# Shaping an antibody against an acidic face of an amidohydrolase

The target is an amidohydrolase from Planctomycetota, possibly just one domain of the protein. Its binding site is mostly helical and rich in aspartate and glutamate, with a few loop residues and some hydrophobic side chains.

Target sequence: MTPEDAVQRCNTILAHAWMVRTFLKHADEVQDNEDMLDVPRTLYDSIRAVEPAYQRGDHADYLRRLKGKLPKLRRAAEHFAAHFRDFSPHTNFEMADLSLRGVVRELEEVFSALALPPG

The binder is an antibody Fv, starting from these sequences: VH: QVQLVQSGAEVKETGESLNISCKVSGNIFKSFSVSWVRQMPGNGLEWMGRINASAFILNYRPSFQGHVTISADKSTSTAYLQWRSLKASDTAMYYCARRFSVKSRKSGTYTIEVIWGQGTMVTVSS VL: EIVMTQSPLTLPVTPGAPASISCRSSQSVINDNGNRRLDWYLQKPGQSPQLLIYLASKRASGVPDRFSGSGSGTDFTLKISRVEAEDVGVYYCMQGLGTYDFGQGTRLEIK

Computed backbone of the complex, before any changes:
Amino acid sequence: MTPEDAVQRCNTILAHAWMVRTFLKHADEVQDNEDMLDVPRTLYDSIRAVEPAYQRGDHADYLRRLKGKLPKLRRAAEHFAAHFRDFSPHTNFEMADLSLRGVVRELEEVFSALALPPG
Amino acid sequence: QVQLVQSGAEVKETGESLNISCKVSGNIFKSFSVSWVRQMPGNGLEWMGRINASAFILNYRPSFQGHVTISADKSTSTAYLQWRSLKASDTAMYYCARRFSVKSRKSGTYTIEVIWGQGTMVTVSS
Amino acid sequence: EIVMTQSPLTLPVTPGAPASISCRSSQSVINDNGNRRLDWYLQKPGQSPQLLIYLASKRASGVPDRFSGSGSGTDFTLKISRVEAEDVGVYYCMQGLGTYDFGQGTRLEIK
Repeated sequence: MTPEDAVQRCNTILAHAWMVRTFLKHADEVQDNEDMLDVPRTLYDSIRAVEPAYQRGDHADYLRRLKGKLPKLRRAAEHFAAHFRDFSPHTNFEMADLSLRGVVRELEEVFSALALPPG
Repeated sequence: QVQLVQSGAEVKETGESLNISCKVSGNIFKSFSVSWVRQMPGNGLEWMGRINASAFILNYRPSFQGHVTISADKSTSTAYLQWRSLKASDTAMYYCARRFSVKSRKSGTYTIEVIWGQGTMVTVSS
Repeated sequence: EIVMTQSPLTLPVTPGAPASISCRSSQSVINDNGNRRLDWYLQKPGQSPQLLIYLASKRASGVPDRFSGSGSGTDFTLKISRVEAEDVGVYYCMQGLGTYDFGQGTRLEIK
């Protein structure tokens, strides 16, 4: 996987994360719950952190910055997974949990693929 | 223990500007959301608007949009309600309030808490 | 904007008797996640309002079990099984679907 291919794939994955962030940001239950507001905030901050490198076409900088955000993203996903049932049993939150965990898994897979030699 | 402490009573004349404040103190959470509620003399409660600085949300009741400005300073945990030009009809009690979910240590479930400020009486004479 | 209509507007009650206050919304207050976004508040004379009931039927911390709430997506009821002197004040329903709208209030009086 080339750095350019990795950036394109990561940016697609982050587009899905943005939609999860948007749902969570506007959900009454999340707005009422201060413990959960860190989740959409972490998604926003991580996406914004790589946006300048993406605009410049700086693939190495994009990937370095995003890799640095993975621990925070993973913690946000784990935090949401551990707590969302405490305030809602609704399918919307179950799907948000699956989607957010999927975002983290897919990003980690890209970085694993970058570590492997071609071929 | 979370408290909302409002600035003191105001006596103003029509056309003057005014800025009243609501400071969230005590065990401060990372999120910050405050509503402003008006109560005209002898009347009921009227929601004016809400700011959630952590979610970048600012909502007004349409009748108040353009007449008042709601803002917040996260660094000081303070919300503001501002008028550029007061009218006699602005005479009222103004409350700030915060509605939020709290995980109960006793039950382990989330409950809703609503904390109200003590109120700021604003009197506007012509 | 959701119009919240309470009845009655004034409710005289004999001490120890039950009381019931109705709140009707102009549209459903059930949010996209299935929650009924309906609160009940009490404002005692000279005091700030206080939360009694949230999410239509859940009692706030410290609220006696003589208070109960019920309702559908548009029709809600607050019941007090045995009214006490300390219950005097104005009761407001409020919808919290995105924005907030209060009912006009029900003044409970001891007769």

Binder residues carry H: or L: for the heavy or light chain, and target residues have no prefix. Numbering is sequential along each chain and follows no antibody scheme. All structures and binding outcomes here come from computation, with no experiment behind them. Each mutant is made from, and compared with, the template, meaning the best design so far.

## Around Glu29 and Asp38

What happens when H:p.Asn52Val is paired with L:p.Asn31Lys?

The mutant is predicted to bind far more weakly. In the template, H:Asn52 of CDR-H2 only grazes Gln31 and Leu37, while L:Asn31 of CDR-L1 hydrogen-bonds to Asp28 and Glu29. Lysine suits those acids in charge, but may be too long to replace a compact amide. The mutant cannot be placed reliably, so either substitution could be responsible.

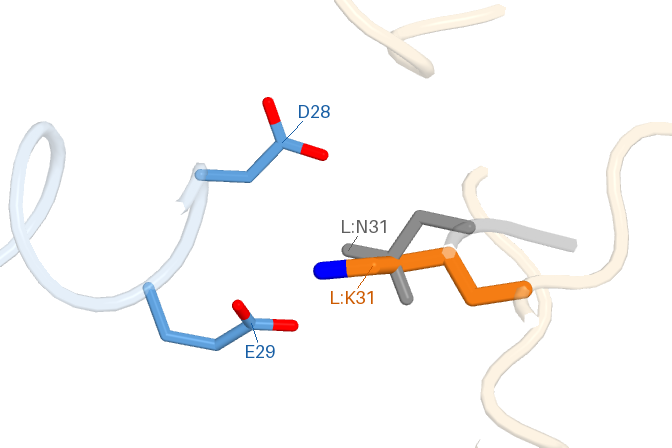
L:p.Asn31Lys laid onto the template's pose near Asp28 and Glu29, with the old side chain gray, the new one orange and target residues blue. The close-ups each come from a single predicted structure, whose polar contacts are dashed; a bond that most other predictions lack is treated as absent in the text.

How do H:p.Lys30Leu and L:p.Asn35Pro fare?

They are computed to be highly unfavorable, and no dependable pose emerges. Leucine cannot make the salt bridge that H:Lys30 of CDR-H1 forms with Asp38. Proline cannot donate the hydrogen bond from L:Asn35 to Glu29, and its ring may also distort CDR-L1.

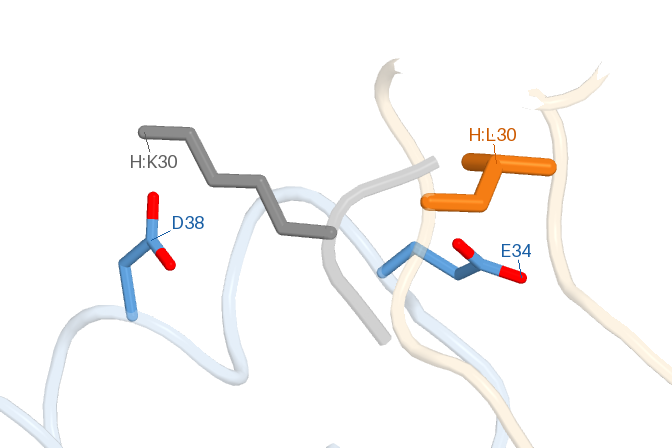
H:p.Lys30Leu laid onto the template's pose, beside Glu34 and Asp38.

What comes of combining H:p.Ser31Asn, H:p.Ala55Glu and L:p.Gly96Ser?

This mutant is predicted to bind more tightly and becomes the template. H:Ser31 rested against Glu34, whereas asparagine lightly brushes Glu34, Leu37 and Asp38. The backbone hydrogen bond from H:Ala55 to Lys25 disappears, and the glutamate finds no lasting partner. L:Ser96 in CDR-L3 skims Asp28 just as glycine did. These contacts do not explain the gain.

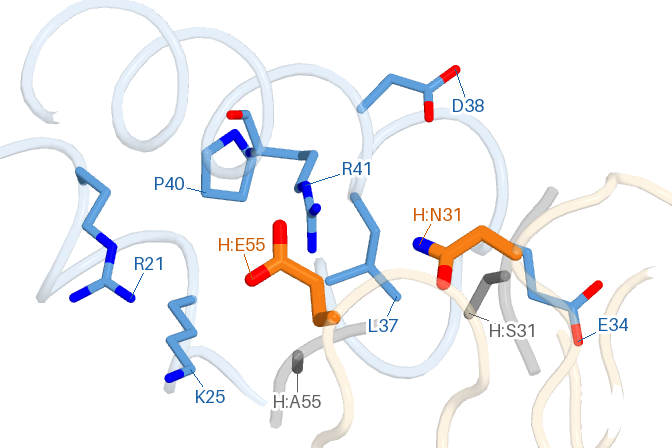
H:p.Ser31Asn and H:p.Ala55Glu, with target residues including Lys25, Glu34, Leu37 and Asp38.

## CDR-H3 and the light-chain loops

What is the effect of H:p.Phe100Val with L:p.Leu97Arg?

The pair is predicted to be helpful, and both substitutions join the template. In CDR-H3, H:Phe100 hardly reached Asp32 and Glu34, but the smaller valine settles against Glu34. L:Arg97 stays at the fringe of Asp28, like the leucine before it, although its positive charge may suit the acidic surroundings. The gain comes despite H:Ser101 losing a hydrogen bond to Asp32, and H:Tyr110 and H:Ile112 losing their packing against Asn33 and Asp32, respectively.

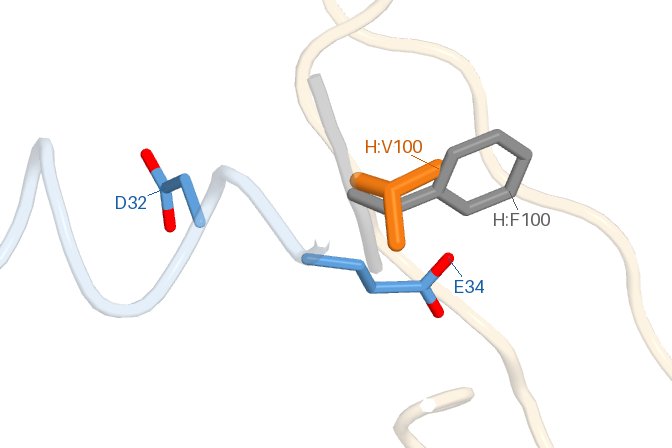
H:p.Phe100Val next to Asp32 and Glu34.

And if the reversion H:p.Val100Phe comes with L:p.Asp32Ile?

Predicted binding is about the same, so the template stays. Phenylalanine gives up the packing against Glu34, while H:Ser101 recovers its lost hydrogen bond. L:Ile32 bonds to Asn92 just as the aspartate did. That bond uses the binder's backbone, which probably explains why such a different side chain fits.

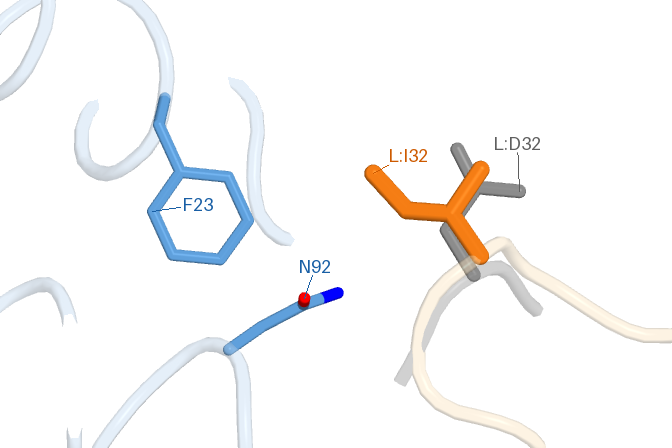
L:p.Asp32Ile with Phe23 and Asn92.

Where do L:p.Arg37Lys and L:p.Arg97Leu lead?

They lead to much weaker predicted binding. L:Arg37 lies against Asp28 and forms salt bridges with Asp28 and Asp32, whereas lysine scarcely reaches Asp28. L:Leu97 has no stable contact. The pose shifts, and hydrogen bonds from H:Ser33 to Glu34 and H:Arg50 to Gln31 are lost. Arginine's broad guanidinium group may span neighboring acids in a way lysine cannot, though the loss of charge at L:97 could also contribute.

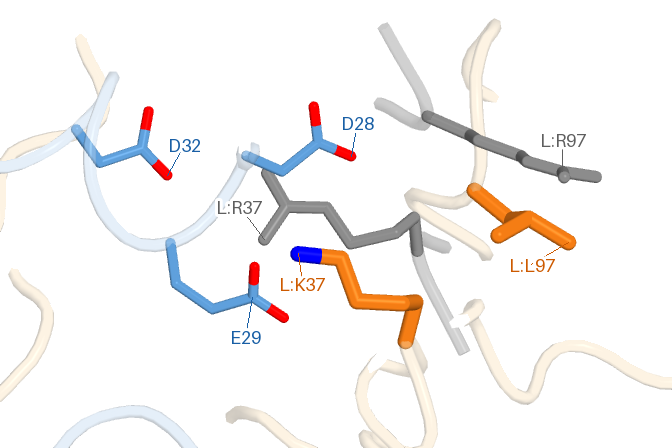
L:p.Arg37Lys and L:p.Arg97Leu near Asp28, Glu29 and Asp32.

How does CDR-H3 respond to H:p.Arg99Trp plus H:p.Ser101Asn?

The combination is predicted to be very harmful. H:Arg99 had a salt bridge with Asp32, and tryptophan offers only glancing contact with Asp32 and Glu34. H:Ser101 lay against Asp32, bonded backbone to backbone; asparagine still bonds to that backbone but leans on Asn33. The salt bridge from H:Lys103 to Asp86 also goes. Lost charge pairing is a likely cause.

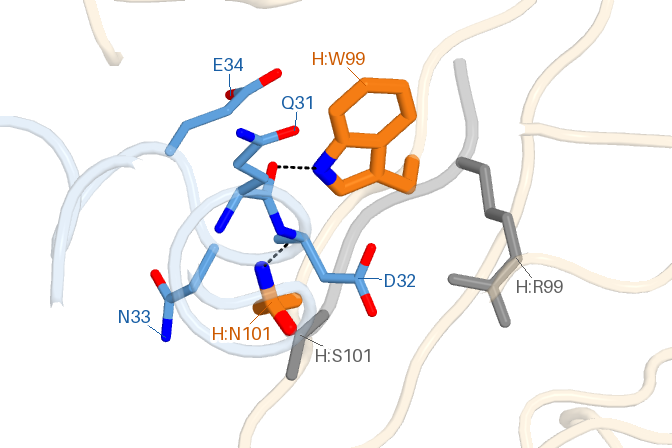
H:p.Ser101Asn and H:p.Arg99Trp beside Gln31, Asp32, Asn33 and Glu34.

## Asp86 and the stretch from Asp28 to Asp32

What do H:p.Phe32Arg, H:p.Tyr110Gln and L:p.Gly98His do together?

They are computed to be unfavorable. H:Arg32 turns a marginal contact with Glu34 into a salt bridge, H:Gln110 sits against Asp86 as tyrosine did, and L:His98 keeps the backbone hydrogen bond to Asp28. Elsewhere, however, packing is lost between H:Phe29 and Asp35, H:Arg50 and Gln31, and H:Phe56 and Pro40. The added salt bridge apparently does not make up for a looser fit.

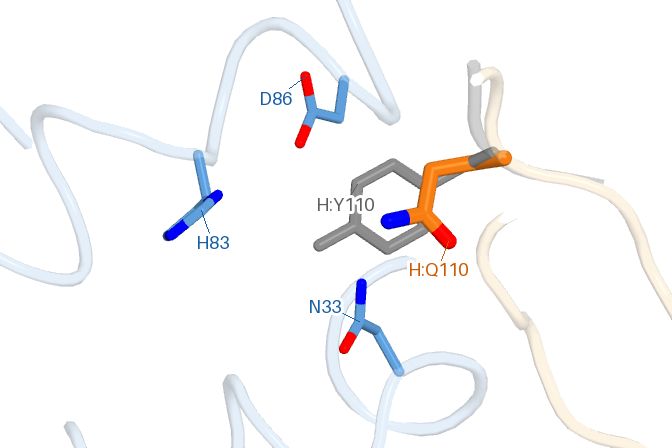
H:p.Tyr110Gln with Asn33, His83 and Asp86.

What follows from L:p.Asn33Gln and L:p.Arg37Gly in CDR-L1?

Predicted binding weakens sharply, leaving no trustworthy pose. In the template, L:Asn33 nestles against Phe23, Glu29 and Phe93 and hydrogen-bonds to Glu29 and Asn92, a niche that the longer glutamine may not fit. Glycine at L:37 removes the side chain that paired with Asp28 and Asp32, which could be enough alone.

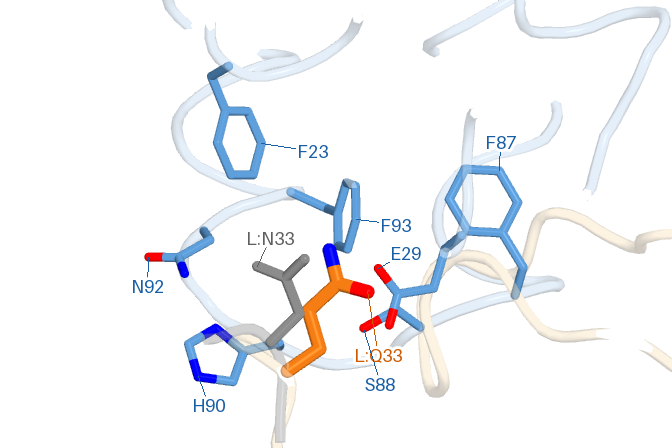
L:p.Asn33Gln laid onto the template's pose, among residues including Phe23, Glu29, Asn92 and Phe93.

How does a mutant with H:p.Tyr110Leu and L:p.Gly98Asp compare?

It is computed to be strongly unfavorable. Leucine maintains the packing against Asp86, but L:Asp98 loses the backbone hydrogen bond that glycine made to Asp28. Repulsion between the aspartates is plausible, since histidine kept this bond. H:Phe29, H:Arg50 and H:Phe56 also lose packing, and a restored salt bridge from H:Lys30 to Asp38 does not compensate.

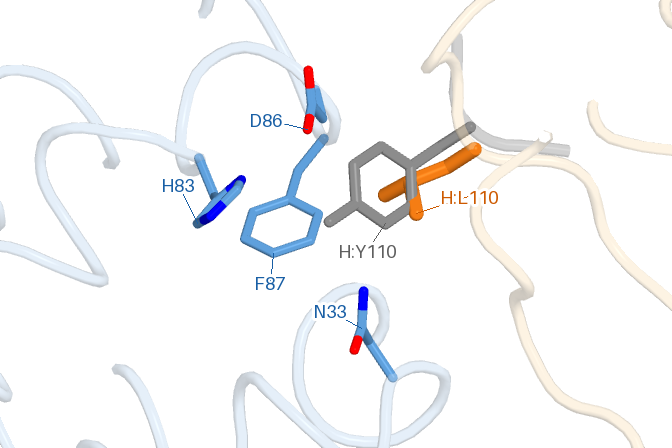
H:p.Tyr110Leu near Asn33, His83, Asp86 and Phe87.

What about H:p.Ser33Thr, H:p.Ser101Pro and L:p.Arg37Ala?

This mutant is predicted to bind much more weakly and has no credible pose. The template uses the backbone of H:Ser33 to bond to Glu34, and both H:Ser101 and L:Arg37 to hold Asp32. Proline lacks a backbone amide hydrogen and alanine has no charge, so the hold on Asp32 may fail from both chains at once. The effect of threonine cannot be separated out.

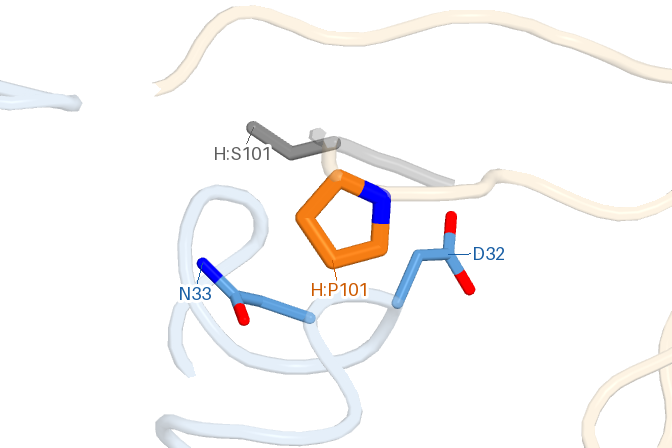
H:p.Ser101Pro beside Asp32 and Asn33.

## The heavy chain around Glu34

What results from H:p.Phe32Trp, H:p.Arg98Val and L:p.Arg97His?

The set is predicted to be harmful. Tryptophan remains as peripheral to Glu34 as phenylalanine was, while H:Val98 gives up arginine's salt bridge to Glu34 and contacts nothing consistently. L:His97 moves from a faint contact to packing and hydrogen bonding with Asp28, but neighboring L:Gly98 loses its bond to that residue. Removing positive charge from this interface probably outweighs the new contact.

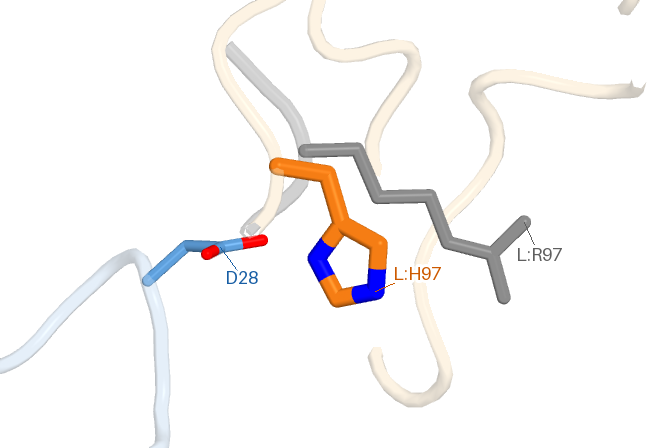
L:p.Arg97His next to Asp28.

What if H:p.Asn31Ser and H:p.Val100Phe restore the starting residues?

The reversions are predicted to be harmless, with no clear gain, and the template is retained. H:Ser31 brushes only Glu34, and H:Phe100 trades packing against Glu34 for a slight contact with Asp32, where H:Ser101 and H:Ile112 regain contacts. This suggests that the earlier gains owe more to the substitutions that accompanied H:Asn31 and H:Val100, though none is tested alone.

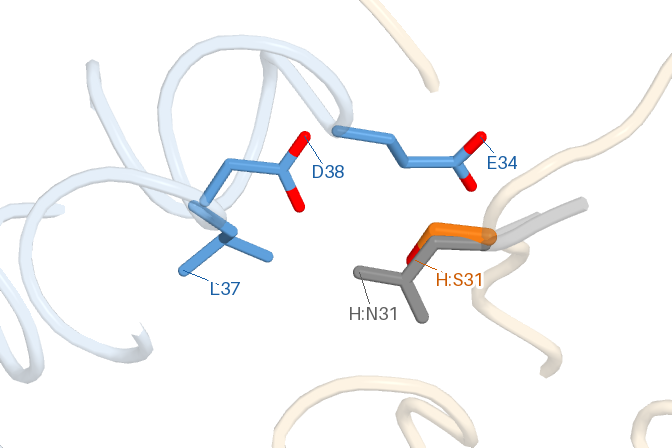
H:p.Asn31Ser with Glu34, Leu37 and Asp38.

How does CDR-H1 take H:p.Phe29Tyr, H:p.Phe32Leu and H:p.Ser33Ala?

Weaker binding is predicted. H:Phe29 lay against Glu34 and Asp35, but tyrosine only skims Glu34. H:Leu32 loses even the marginal contact of phenylalanine, and H:Ala33 no longer makes the backbone hydrogen bond to Glu34. The loop seems to resettle away from Glu34, and its new contacts with Leu37, Asp38 and Arg41 do not cover the loss.

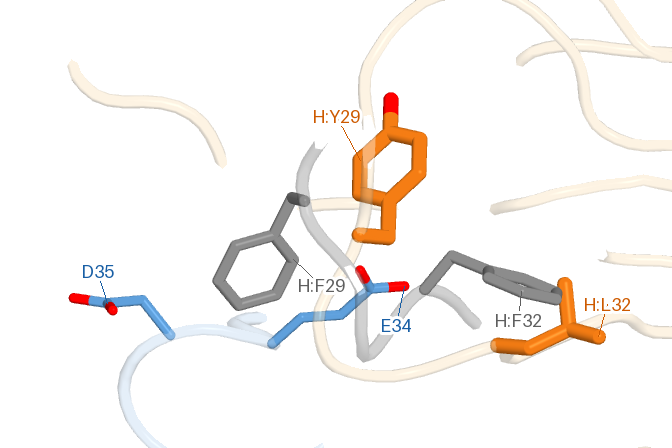
H:p.Phe29Tyr and H:p.Phe32Leu near Glu34 and Asp35.

What is the outcome of H:p.Phe29Val alongside L:p.Asp32Tyr?

The pair is computed to be roughly neutral and is not carried forward. Valine still rests against Glu34, though not Asp35, so the Asp35 contact looks dispensable. L:Tyr32 preserves the backbone hydrogen bond to Asn92, as isoleucine did.

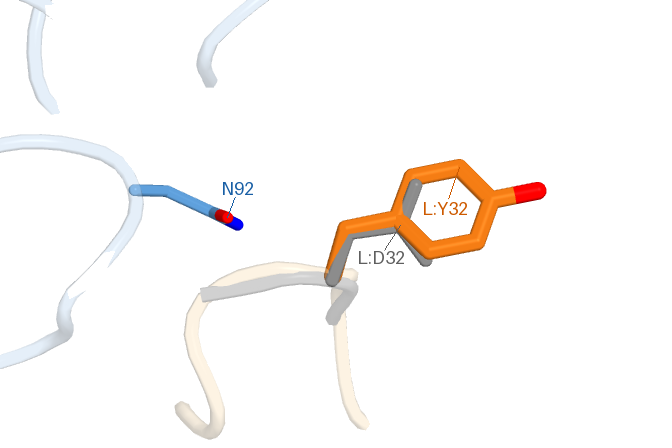
L:p.Asp32Tyr beside Asn92.

How do H:p.Val100Arg and L:p.Asn35Leu affect the interface?

Predicted binding hardly changes, and the template stands. H:Arg100 lies against Glu34 like valine, without forming a salt bridge. L:Leu35 replaces the hydrogen bond to Glu29 with packing. That bond therefore seems optional, and the earlier setback with proline more likely reflects backbone distortion or the accompanying H:p.Lys30Leu.

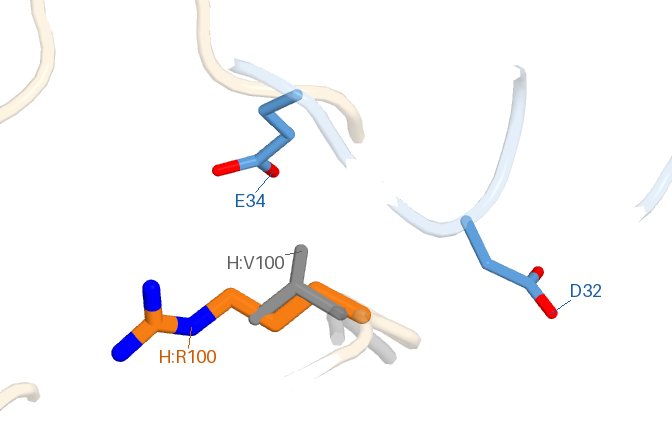
H:p.Val100Arg with Asp32 and Glu34.

## The whole interface

The best design carries H:p.Ser31Asn, H:p.Ala55Glu, H:p.Phe100Val, L:p.Gly96Ser and L:p.Leu97Arg. It is predicted to bind far more tightly than the starting antibody, with a confidently modelled interface.

Final sequences: VH: QVQLVQSGAEVKETGESLNISCKVSGNIFKNFSVSWVRQMPGNGLEWMGRINASEFILNYRPSFQGHVTISADKSTSTAYLQWRSLKASDTAMYYCARRVSVKSRKSGTYTIEVIWGQGTMVTVSS VL: EIVMTQSPLTLPVTPGAPASISCRSSQSVINDNGNRRLDWYLQKPGQSPQLLIYLASKRASGVPDRFSGSGSGTDFTLKISRVEAEDVGVYYCMQSRGTYDFGQGTRLEIK

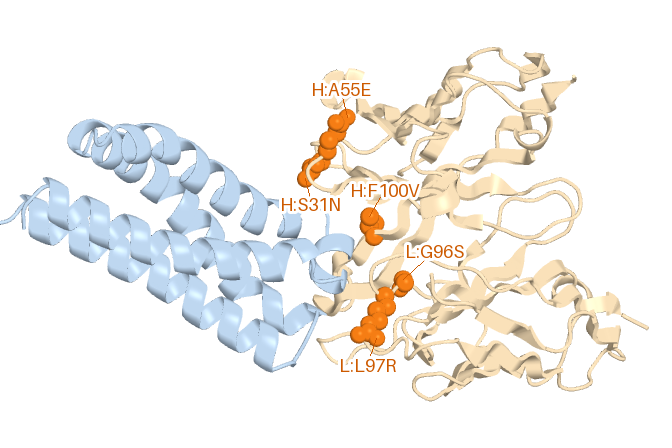
The final complex, with the target pale blue, the binder pale orange and side chains that differ from the start as orange spheres.

What does this target want from a binder?

The predictions favor well-placed positive charges: L:Arg37 against Asp28 and Asp32, H:Arg99 against Asp32, H:Arg98 against Glu34 and H:Lys103 against Asp86. Every mutant that replaces one of these arginines fares worse, even with lysine at L:37, although each also carries other substitutions. Arginine at L:97 may help without a close contact.

Compact polar residues appear to suit the closer fits, with L:Asn31 at Asp28 and Glu29, L:Asn33 between Glu29 and Asn92, and H:Ser33 and H:Ser101 bonding through their backbones. H:Arg50 hydrogen-bonds to Gln31. Larger hydrophobic side chains supply packing: H:Phe56 against Lys25, Pro40, Arg41 and Tyr44, H:Ile57 against Lys25, Gln31 and Leu37, and H:Tyr110 against Asp86. There is more freedom at H:100 and L:32, while H:29 accepts valine and L:35 accepts leucine.

The predictions argue against proline in the contacting loops, an acid at L:98 beside Asp28, and gaining a salt bridge at the expense of the surrounding fit.